# Nanobody substitutions against a bacterial HIRAN domain-containing protein

The starting design is a nanobody that sits across several strands and neighbouring loops of its target, a bacterial HIRAN domain-containing protein.

Target sequence: MRENYFITITGLNHYYDKVPFEIGRILKIVKEPQNEYDDEAIRVELPYIGTVGYVANSSDTVFKGTISSGRLYDRIGDYAYVQVCFITHSNVIALVLSPKEVEKNSKEEEVQEIVKKLKTMIK

Starting nanobody: EVQLVESGGGVVQPGGSLRLSCAASGFTLSEHFLYWYRQAAGIERELIASILIDEFILYVDSVKGRFTISRDNSENTMYLQMNSLRAEDTGLYYCAATDRRDRYWTIEESGYWGQGTLVTVSS

Structure prediction before any mutation:
Amino acid sequence: MRENYFITITGLNHYYDKVPFEIGRILKIVKEPQNEYDDEAIRVELPYIGTVGYVANSSDTVFKGTISSGRLYDRIGDYAYVQVCFITHSNVIALVLSPKEVEKNSKEEEVQEIVKKLKTMIK
Amino acid sequence: EVQLVESGGGVVQPGGSLRLSCAASGFTLSEHFLYWYRQAAGIERELIASILIDEFILYVDSVKGRFTISRDNSENTMYLQMNSLRAEDTGLYYCAATDRRDRYWTIEESGYWGQGTLVTVSS
């Protein structure tokens, strides 16, 4: 039986805060083995925009009941997909998806709406 | 036909308790992410609690320790036990459910929602 892994997405204040995240949204996570600060780093990204946060990897950022990036690292390939399932003032929680669970991806037009909104914020 | 029906709302004094129910028909609650939201007059609906898969239960800070979310699969019903109620807990309480396999939406657009049940906390 497949285990279900939940992650905490952190570092949001360095990017776009919570704007990229809505319950149900699917995002890509990508290993960063060459990350200068954490060789277990896994970035969270959106198409065209790039990094929107990181999978939490410290006891101060990993919410109870979620898995750290270090513990997730060897349980996924070079990348995976996650679905946002809970958002608070301070936390974004997502479920790690199996390949079968991603066969129905987000509609391209919905992704483009988010990209447009975020590009407005960058200016 | 898919339906969620909330019940159990009412008028209660500060410090009191209420138990809300959310009965589902047309689908099985155990296969969905389950949520309680509330909405005070003049503001946006806010997420307060969830039951995710594998019984991963999450609360926002404002209700943690006072509210308890639960589910009875044999009755296909979700509950919210609200203790130590405060005036700021007054609002319309909604239950919501979303299929974890639904990739095309926000919970507002593609989730199943009840009609709401009113909770008034006043002296």

Numbering runs sequentially along each chain and follows no antibody scheme. The binder's first two binding loops, CDR1 and CDR2, together with framework Leu47, cover a hydrophobic patch around target Phe6, Cys85, Phe86 and Ile93. The third loop, CDR3, reaches target residues Glu22 to Ile26, Gln83, and the helix bearing Glu101 and Asn105.

All structures and outcomes here come from computation, not from experiment. Each variant is made from, and compared with, the best design so far, called the parent.

## Variant 1: L52V

Problem: Binder Leu52, in CDR2, rests against target Phe6 and Cys85. What happens when it becomes valine?

Solution: The substitution is predicted to impair binding severely, and the parent stays. No reliable pose emerges. Valine is shorter and branches nearer the backbone, so it probably fills this space poorly.

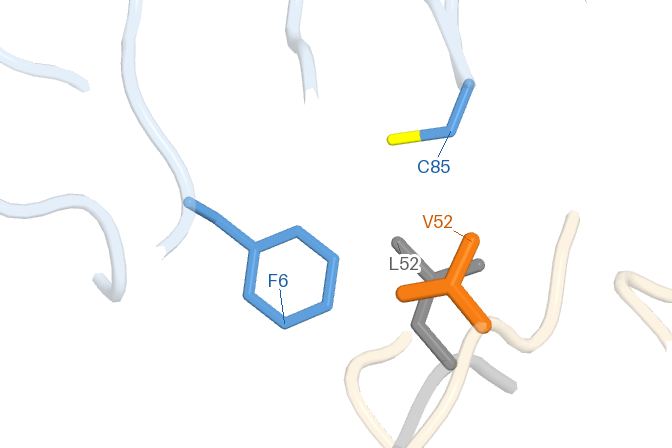
L52V beside target Phe6 and Cys85, with the old side chain gray, the new one orange and target residues blue. The close-ups each come from a single predicted structure, whose polar contacts are dashed; the description keeps to bonds found in a majority of the models.

## Variant 2: W105S

Problem: Binder Trp105, in CDR3, lies against target Gly24 and Arg25. How does a small, polar serine fare there?

Solution: The modelled interface deteriorates sharply, so the parent is kept. The binder cannot be placed with confidence. Losing the broad indole surface may be costly, at least with the rest of this loop as it stands.

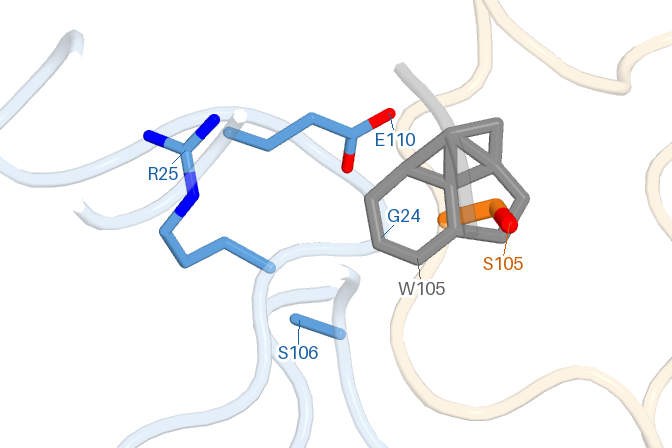
W105S with target Gly24, Arg25, Ser106 and Glu110.

## Variant 3: Y104F and W105S

Problem: Binder Tyr104 touches target Asn105 and Ser106 and hydrogen-bonds to the former's backbone. What if it becomes phenylalanine while binder Trp105, against target Gly24 and Arg25, becomes serine?

Solution: The pair is predicted to improve binding and becomes the parent. Phe104 still meets target Asn105, without the hydrogen bond, and Ser105 only grazes target Gly24. Binder Val60 gains contact with target Phe86, while binder Arg103 leaves target Asn105. Only Y104F separates this from variant 2, so removing the hydroxyl helps alongside Ser105, perhaps by letting CDR3 settle differently.

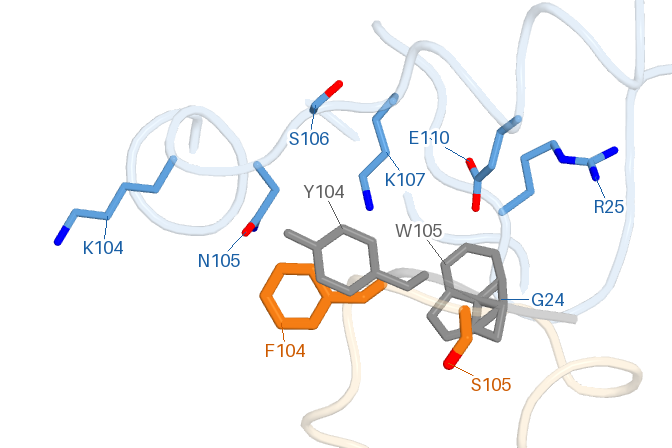
Y104F and W105S with target Gly24, Arg25, Asn105 and Ser106.

## Variant 4: D102Q and F104Y

Problem: Binder Asp102 hydrogen-bonds through its backbone to target Gln83, and binder Phe104 touches target Asn105. What do glutamine and tyrosine do in their places?

Solution: They are predicted to destabilize the complex greatly and are dropped. No dependable pose results. The variant restores the Tyr104 and Ser105 pairing of variant 2, which may be explanation enough, so the effect of D102Q is unknown.

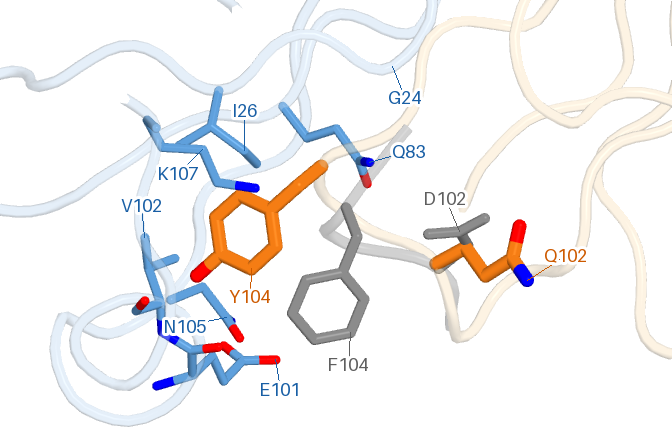
D102Q and F104Y with target Ile26, Gln83 and Asn105.

## Variant 5: Y35L and L52P

Problem: Binder Tyr35, in CDR1, contacts target Ile23 and Cys85 and hydrogen-bonds to the Cys85 backbone. Binder Leu52 meets target Phe6 and Cys85. How do leucine at 35 and proline at 52 compare?

Solution: The modelled interface deteriorates badly, leaving the parent in place. The pose is uncertain. Leucine cannot make the tyrosine's hydrogen bond, and proline may distort CDR2; either could be responsible.

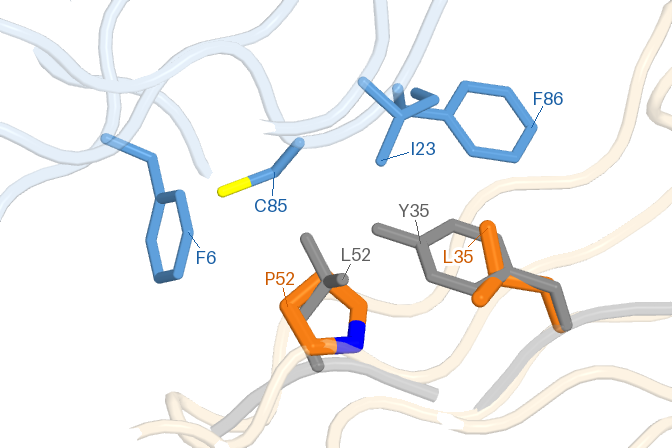
Y35L and L52P with target Phe6, Ile23, Cys85 and Phe86.

## Variant 6: F56W and I107F

Problem: Binder Phe56, in CDR2, sits against target Phe6, Gly65 and Thr66. Binder Ile107, in CDR3, touches target Ile23, and their backbones share a hydrogen bond. What follows from enlarging both side chains?

Solution: A large impairment of binding is predicted, and neither substitution is kept. The binder finds no convincing placement. Tryptophan may crowd the target loop, or phenylalanine may disturb the backbone pairing.

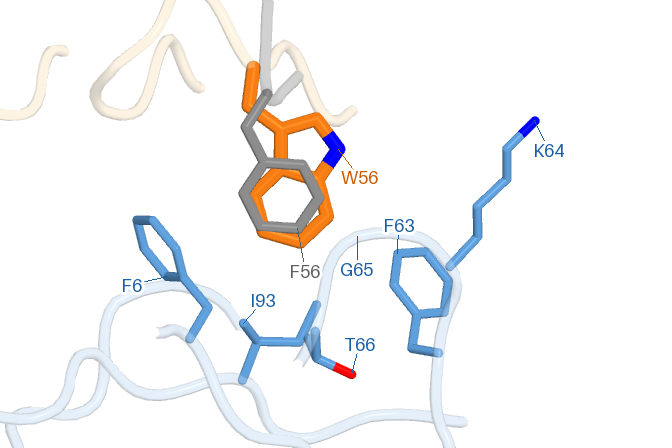
F56W with target Phe6, Gly65, Thr66 and Ile93.

## Variant 7: F56V and S105E

Problem: Binder Phe56 covers target Phe6, Gly65 and Thr66, while binder Ser105 just brushes target Gly24. What comes of valine and glutamate here?

Solution: The complex is predicted to be strongly destabilized, so the parent stands. There is no trustworthy pose to inspect. Valine may fall short of the target loop, and glutamate may bring a poorly accommodated charge.

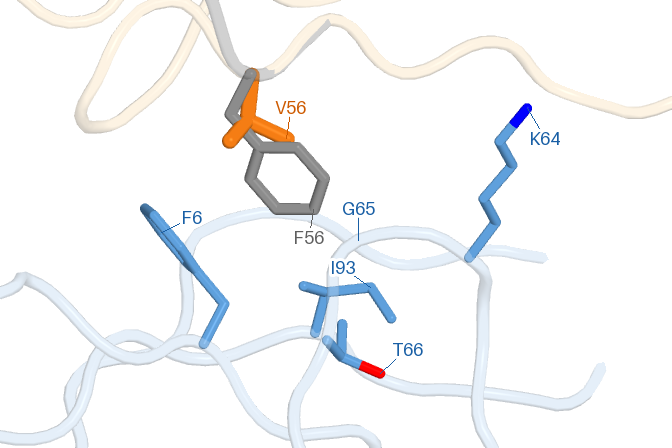
F56V with target Phe6, Gly65 and Thr66.

## Variant 8: F33Y and R103Y

Problem: Binder Phe33, in CDR1, touches target Cys85. Binder Arg103, in CDR3, hydrogen-bonds to target Gln83, leans on target Leu97 and forms a salt bridge with target Glu101. What if both become tyrosine?

Solution: This is predicted to impair binding greatly and is set aside. No clear pose forms. Tyrosine cannot replace the salt bridge, and a hydroxyl at 33 may be awkward to bury, but the two effects cannot be separated.

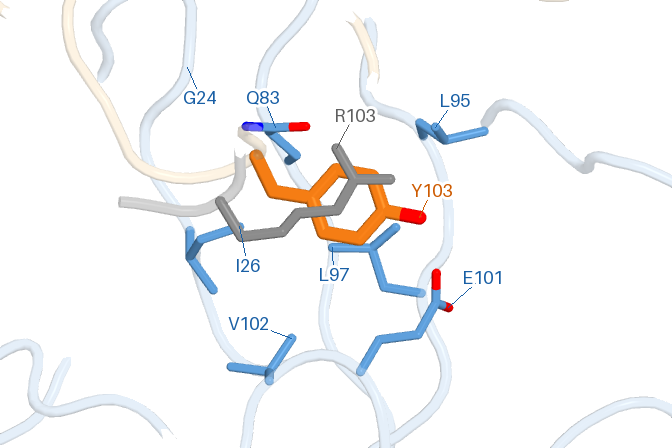
R103Y with target Gln83, Leu97 and Glu101.

## Variant 9: L52F and Y59M

Problem: In the binder's CDR2, Leu52 contacts target Phe6 and Cys85, while Tyr59 scarcely reaches target Phe86. How do phenylalanine and methionine fare?

Solution: The modelled interface deteriorates steeply, and the parent remains. Placement is unreliable. Position 52 is more closely engaged, so crowding by the new ring is the likelier cause, though Y59M may contribute.

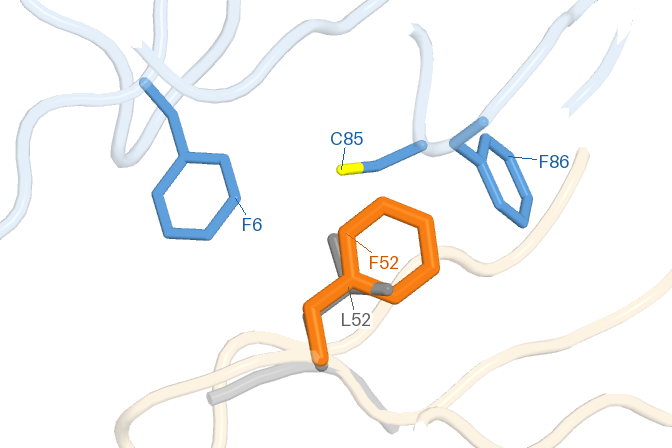
L52F with target Phe6, Cys85 and Phe86.

## Variant 10: F56L

Problem: The ring of binder Phe56 lies on target Phe6, Gly65 and Thr66. What does exchanging it for leucine do?

Solution: In this parent, it is predicted to destabilize the complex severely and is not adopted. No pose is well supported. Leucine is hydrophobic but offers less surface, a loss this particular sequence may be unable to absorb.

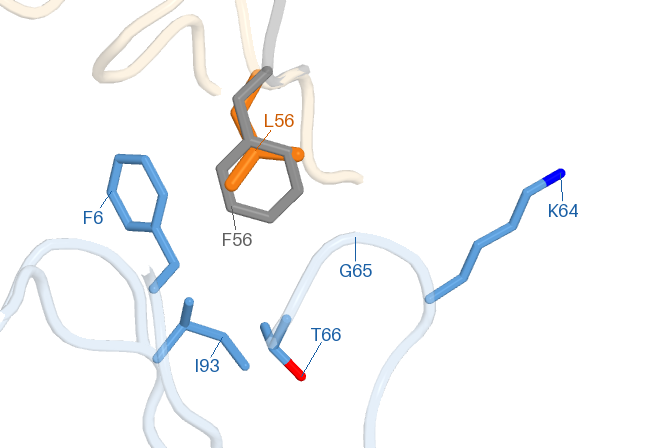
F56L with target Phe6, Gly65 and Thr66.

## Variant 11: L58V and T106H

Problem: Binder Leu58, in CDR2, nestles among target Phe63, Phe86 and Ile93. Binder Thr106, in CDR3, touches and hydrogen-bonds to target Glu22. What is the effect of valine and histidine?

Solution: Predicted binding is heavily impaired, and the parent carries on. The binder's position is unresolved. Valine may leave a gap in the hydrophobic cluster, and histidine may not match threonine's hydrogen-bond geometry.

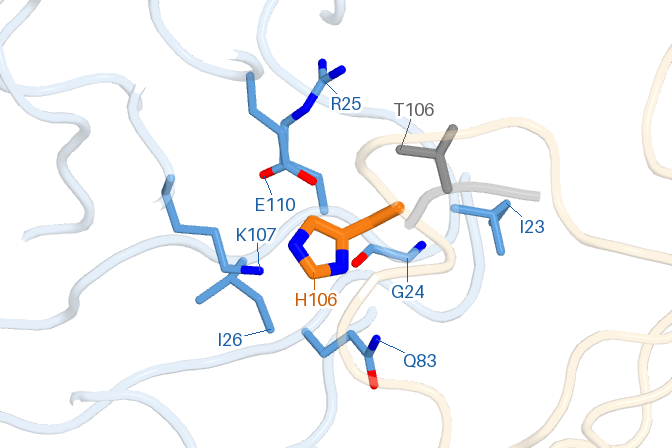
T106H with target Ile23, Gly24 and Arg25.

## Variant 12: R103Y and T106F

Problem: Binder Arg103 engages target Gln83, Leu97 and Glu101, and binder Thr106 bonds to target Glu22. What happens with aromatic rings at both positions?

Solution: The modelled interface deteriorates greatly, so both are discarded. No credible pose appears. Each substitution removes a partner for a target glutamate, which plausibly explains the loss.

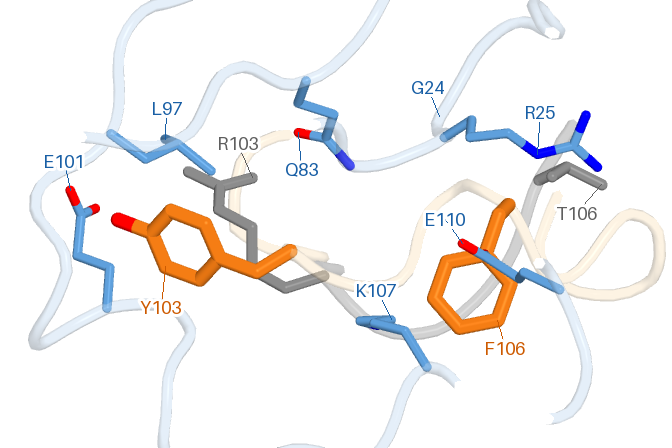
R103Y and T106F with target Gly24, Gln83, Leu97 and Glu101.

## Variant 13: L52F and Y59R

Problem: Binder Leu52 adjoins target Phe6 and Cys85, and binder Tyr59 skims target Phe86. What if phenylalanine at 52 comes with arginine at 59?

Solution: Strong destabilization of the complex is predicted, and the parent is retained. The pose is again indeterminate. A similar result with two different residues at 59 points toward the shared L52F, although both variants also lose Tyr59.

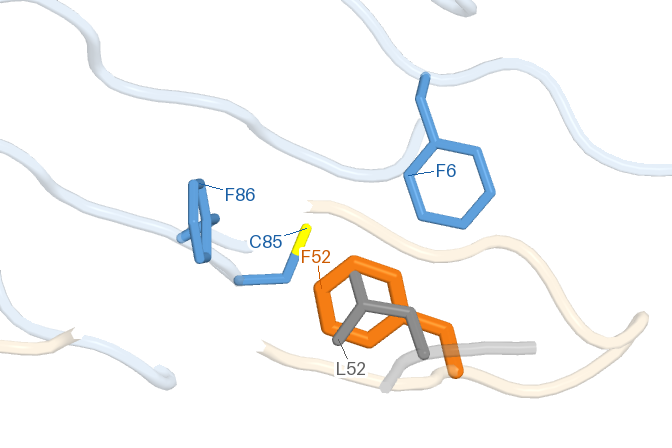
L52F beside target Phe6, Cys85 and Phe86.

## Variant 14: F104I and I107Y

Problem: Binder Phe104 meets target Asn105, while binder Ile107 holds target Ile23 by packing and a backbone hydrogen bond. How do isoleucine and tyrosine compare?

Solution: They are predicted to impair binding and are not carried forward. Ile104 now contacts target Ile26 and Glu101, and Tyr107 contacts target Lys107 and Glu110 instead of Ile23. Binder Asp102 and Thr106 lose their hydrogen bonds to target Gln83 and Glu22, and binder Arg103 leaves target Leu97. CDR3 seems to shift, giving up more than it gains.

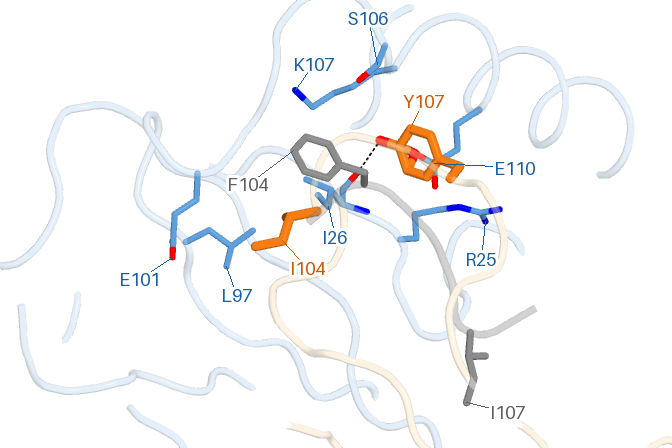
F104I and I107Y with target Ile26, Glu101, Lys107 and Glu110.

## Variant 15: L52I and E108R

Problem: Binder Leu52 touches target Phe6 and Cys85, and binder Glu108, in CDR3, lies against target Glu22. What do isoleucine and a charge reversal to arginine bring?

Solution: The modelled interface deteriorates sharply, and the parent stays. Ile52 keeps both neighbours, and Arg108 forms a salt bridge with target Glu22. However, binder Ile53, Phe56 and Val60 lose contact with target Asn4, Thr66 and Phe86, respectively. Isoleucine branches near the backbone, like valine, and may displace CDR2, though its effect is not isolated.

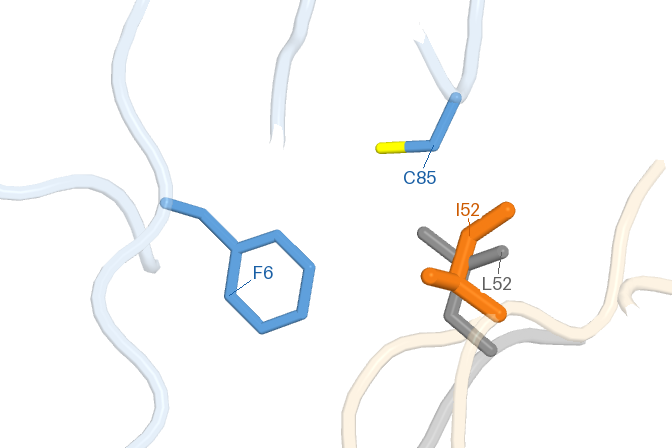
L52I with target Phe6 and Cys85.

## Variant 16: T98K

Problem: Binder Thr98, near the start of CDR3, has no consistent contact with the target. What does lysine do there?

Solution: It is predicted to stabilize the complex, and this variant becomes the parent. Lys98 rests against target Gly24. No salt bridge appears, so the benefit may come from the longer side chain's reach.

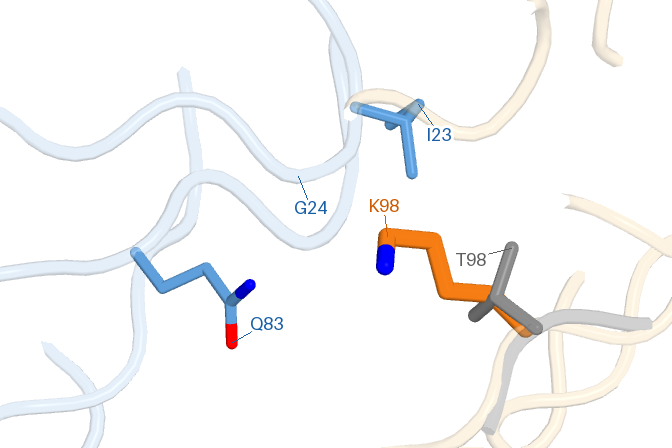
T98K with target Ile23, Gly24 and Gln83.

## Variant 17: E31D and F56L

Problem: Binder Glu31, in CDR1, makes no lasting target contact, while binder Phe56 meets target Phe6, Gly65 and Thr66. What results from aspartate and leucine?

Solution: The modelled interface improves, and both are carried forward. Asp31 likewise makes no lasting contact, and Leu56 keeps all three neighbours. Binder Phe33 gains target Phe6, and binder Arg103 gains a backbone hydrogen bond to target Gln83. Binder Ile53 loses target Asn4 and Leu95, and binder Asp54 loses its hydrogen bond to target Asn4.

This differs from variant 10 by both Asp31 and Lys98, so either may make leucine acceptable. The contacts do not show how.

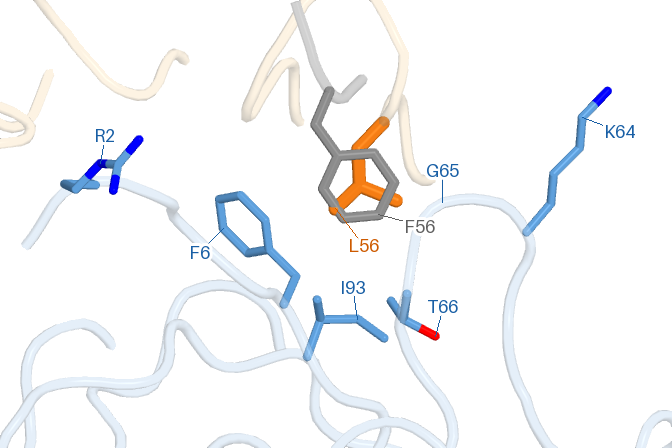
F56L with target Arg2, Phe6, Gly65 and Thr66.

## Variant 18: D102N and R103Y

Problem: Binder Asp102 and Arg103 both make backbone hydrogen bonds to target Gln83, and the arginine also engages target Leu97 and Glu101. What if neutral asparagine and tyrosine replace them?

Solution: The pair is predicted to impair binding severely, and the parent is kept. No reliable pose remains. Every variant containing R103Y fares badly, suggesting that the salt bridge to target Glu101 matters, although R103Y is never tested alone.

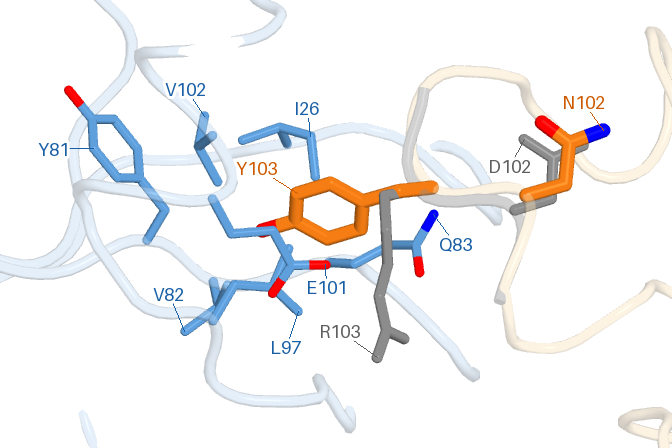
D102N and R103Y with target Gln83, Leu97 and Glu101.

## The design with E31D, F56L, T98K, Y104F and W105S

Variant 17 is the best overall. Its interface is modelled with confidence, and its five substitutions together are predicted to improve binding greatly over the start.

Final nanobody: EVQLVESGGGVVQPGGSLRLSCAASGFTLSDHFLYWYRQAAGIERELIASILIDELILYVDSVKGRFTISRDNSENTMYLQMNSLRAEDTGLYYCAAKDRRDRFSTIEESGYWGQGTLVTVSS

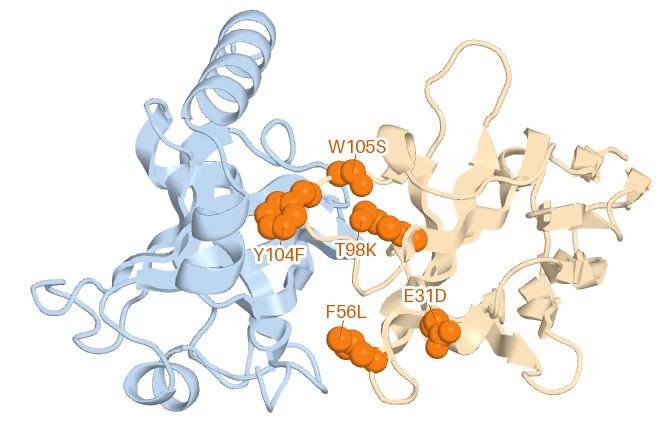
The whole final complex, with the target pale blue, the binder pale orange and side chains that differ from the start as orange spheres.

## What this target wants from a binder

The predictions favor closely fitted hydrophobic side chains over target Phe6, Cys85, Phe86 and Ile93. Binder Phe33, Leu47, Leu52, Ile53, Leu58 and Val60 supply them, alongside small Ser50 and Tyr35, which hydrogen-bonds to the target's Cys85 backbone. Position 52 appears to need leucine, since every variant replacing it fares much worse. Position 56 takes phenylalanine or, in the final sequence, leucine.

In CDR3, they favor specific polar partners: binder Arg103 for target Glu101, binder Thr106 for target Glu22, and backbone hydrogen bonds from binder Asp102 and Arg103 to target Gln83 and from binder Ile107 to target Ile23. Lysine suits binder position 98, and phenylalanine suits 104 when serine follows it.

The predictions argue against new aromatic rings at binder positions 103, 106 and 107, and against valine at 52, 56 or 58, though most of that evidence comes from paired substitutions. They also favor judging substitutions in context: W105S and F56L each impair predicted binding alone, yet both belong to the best design.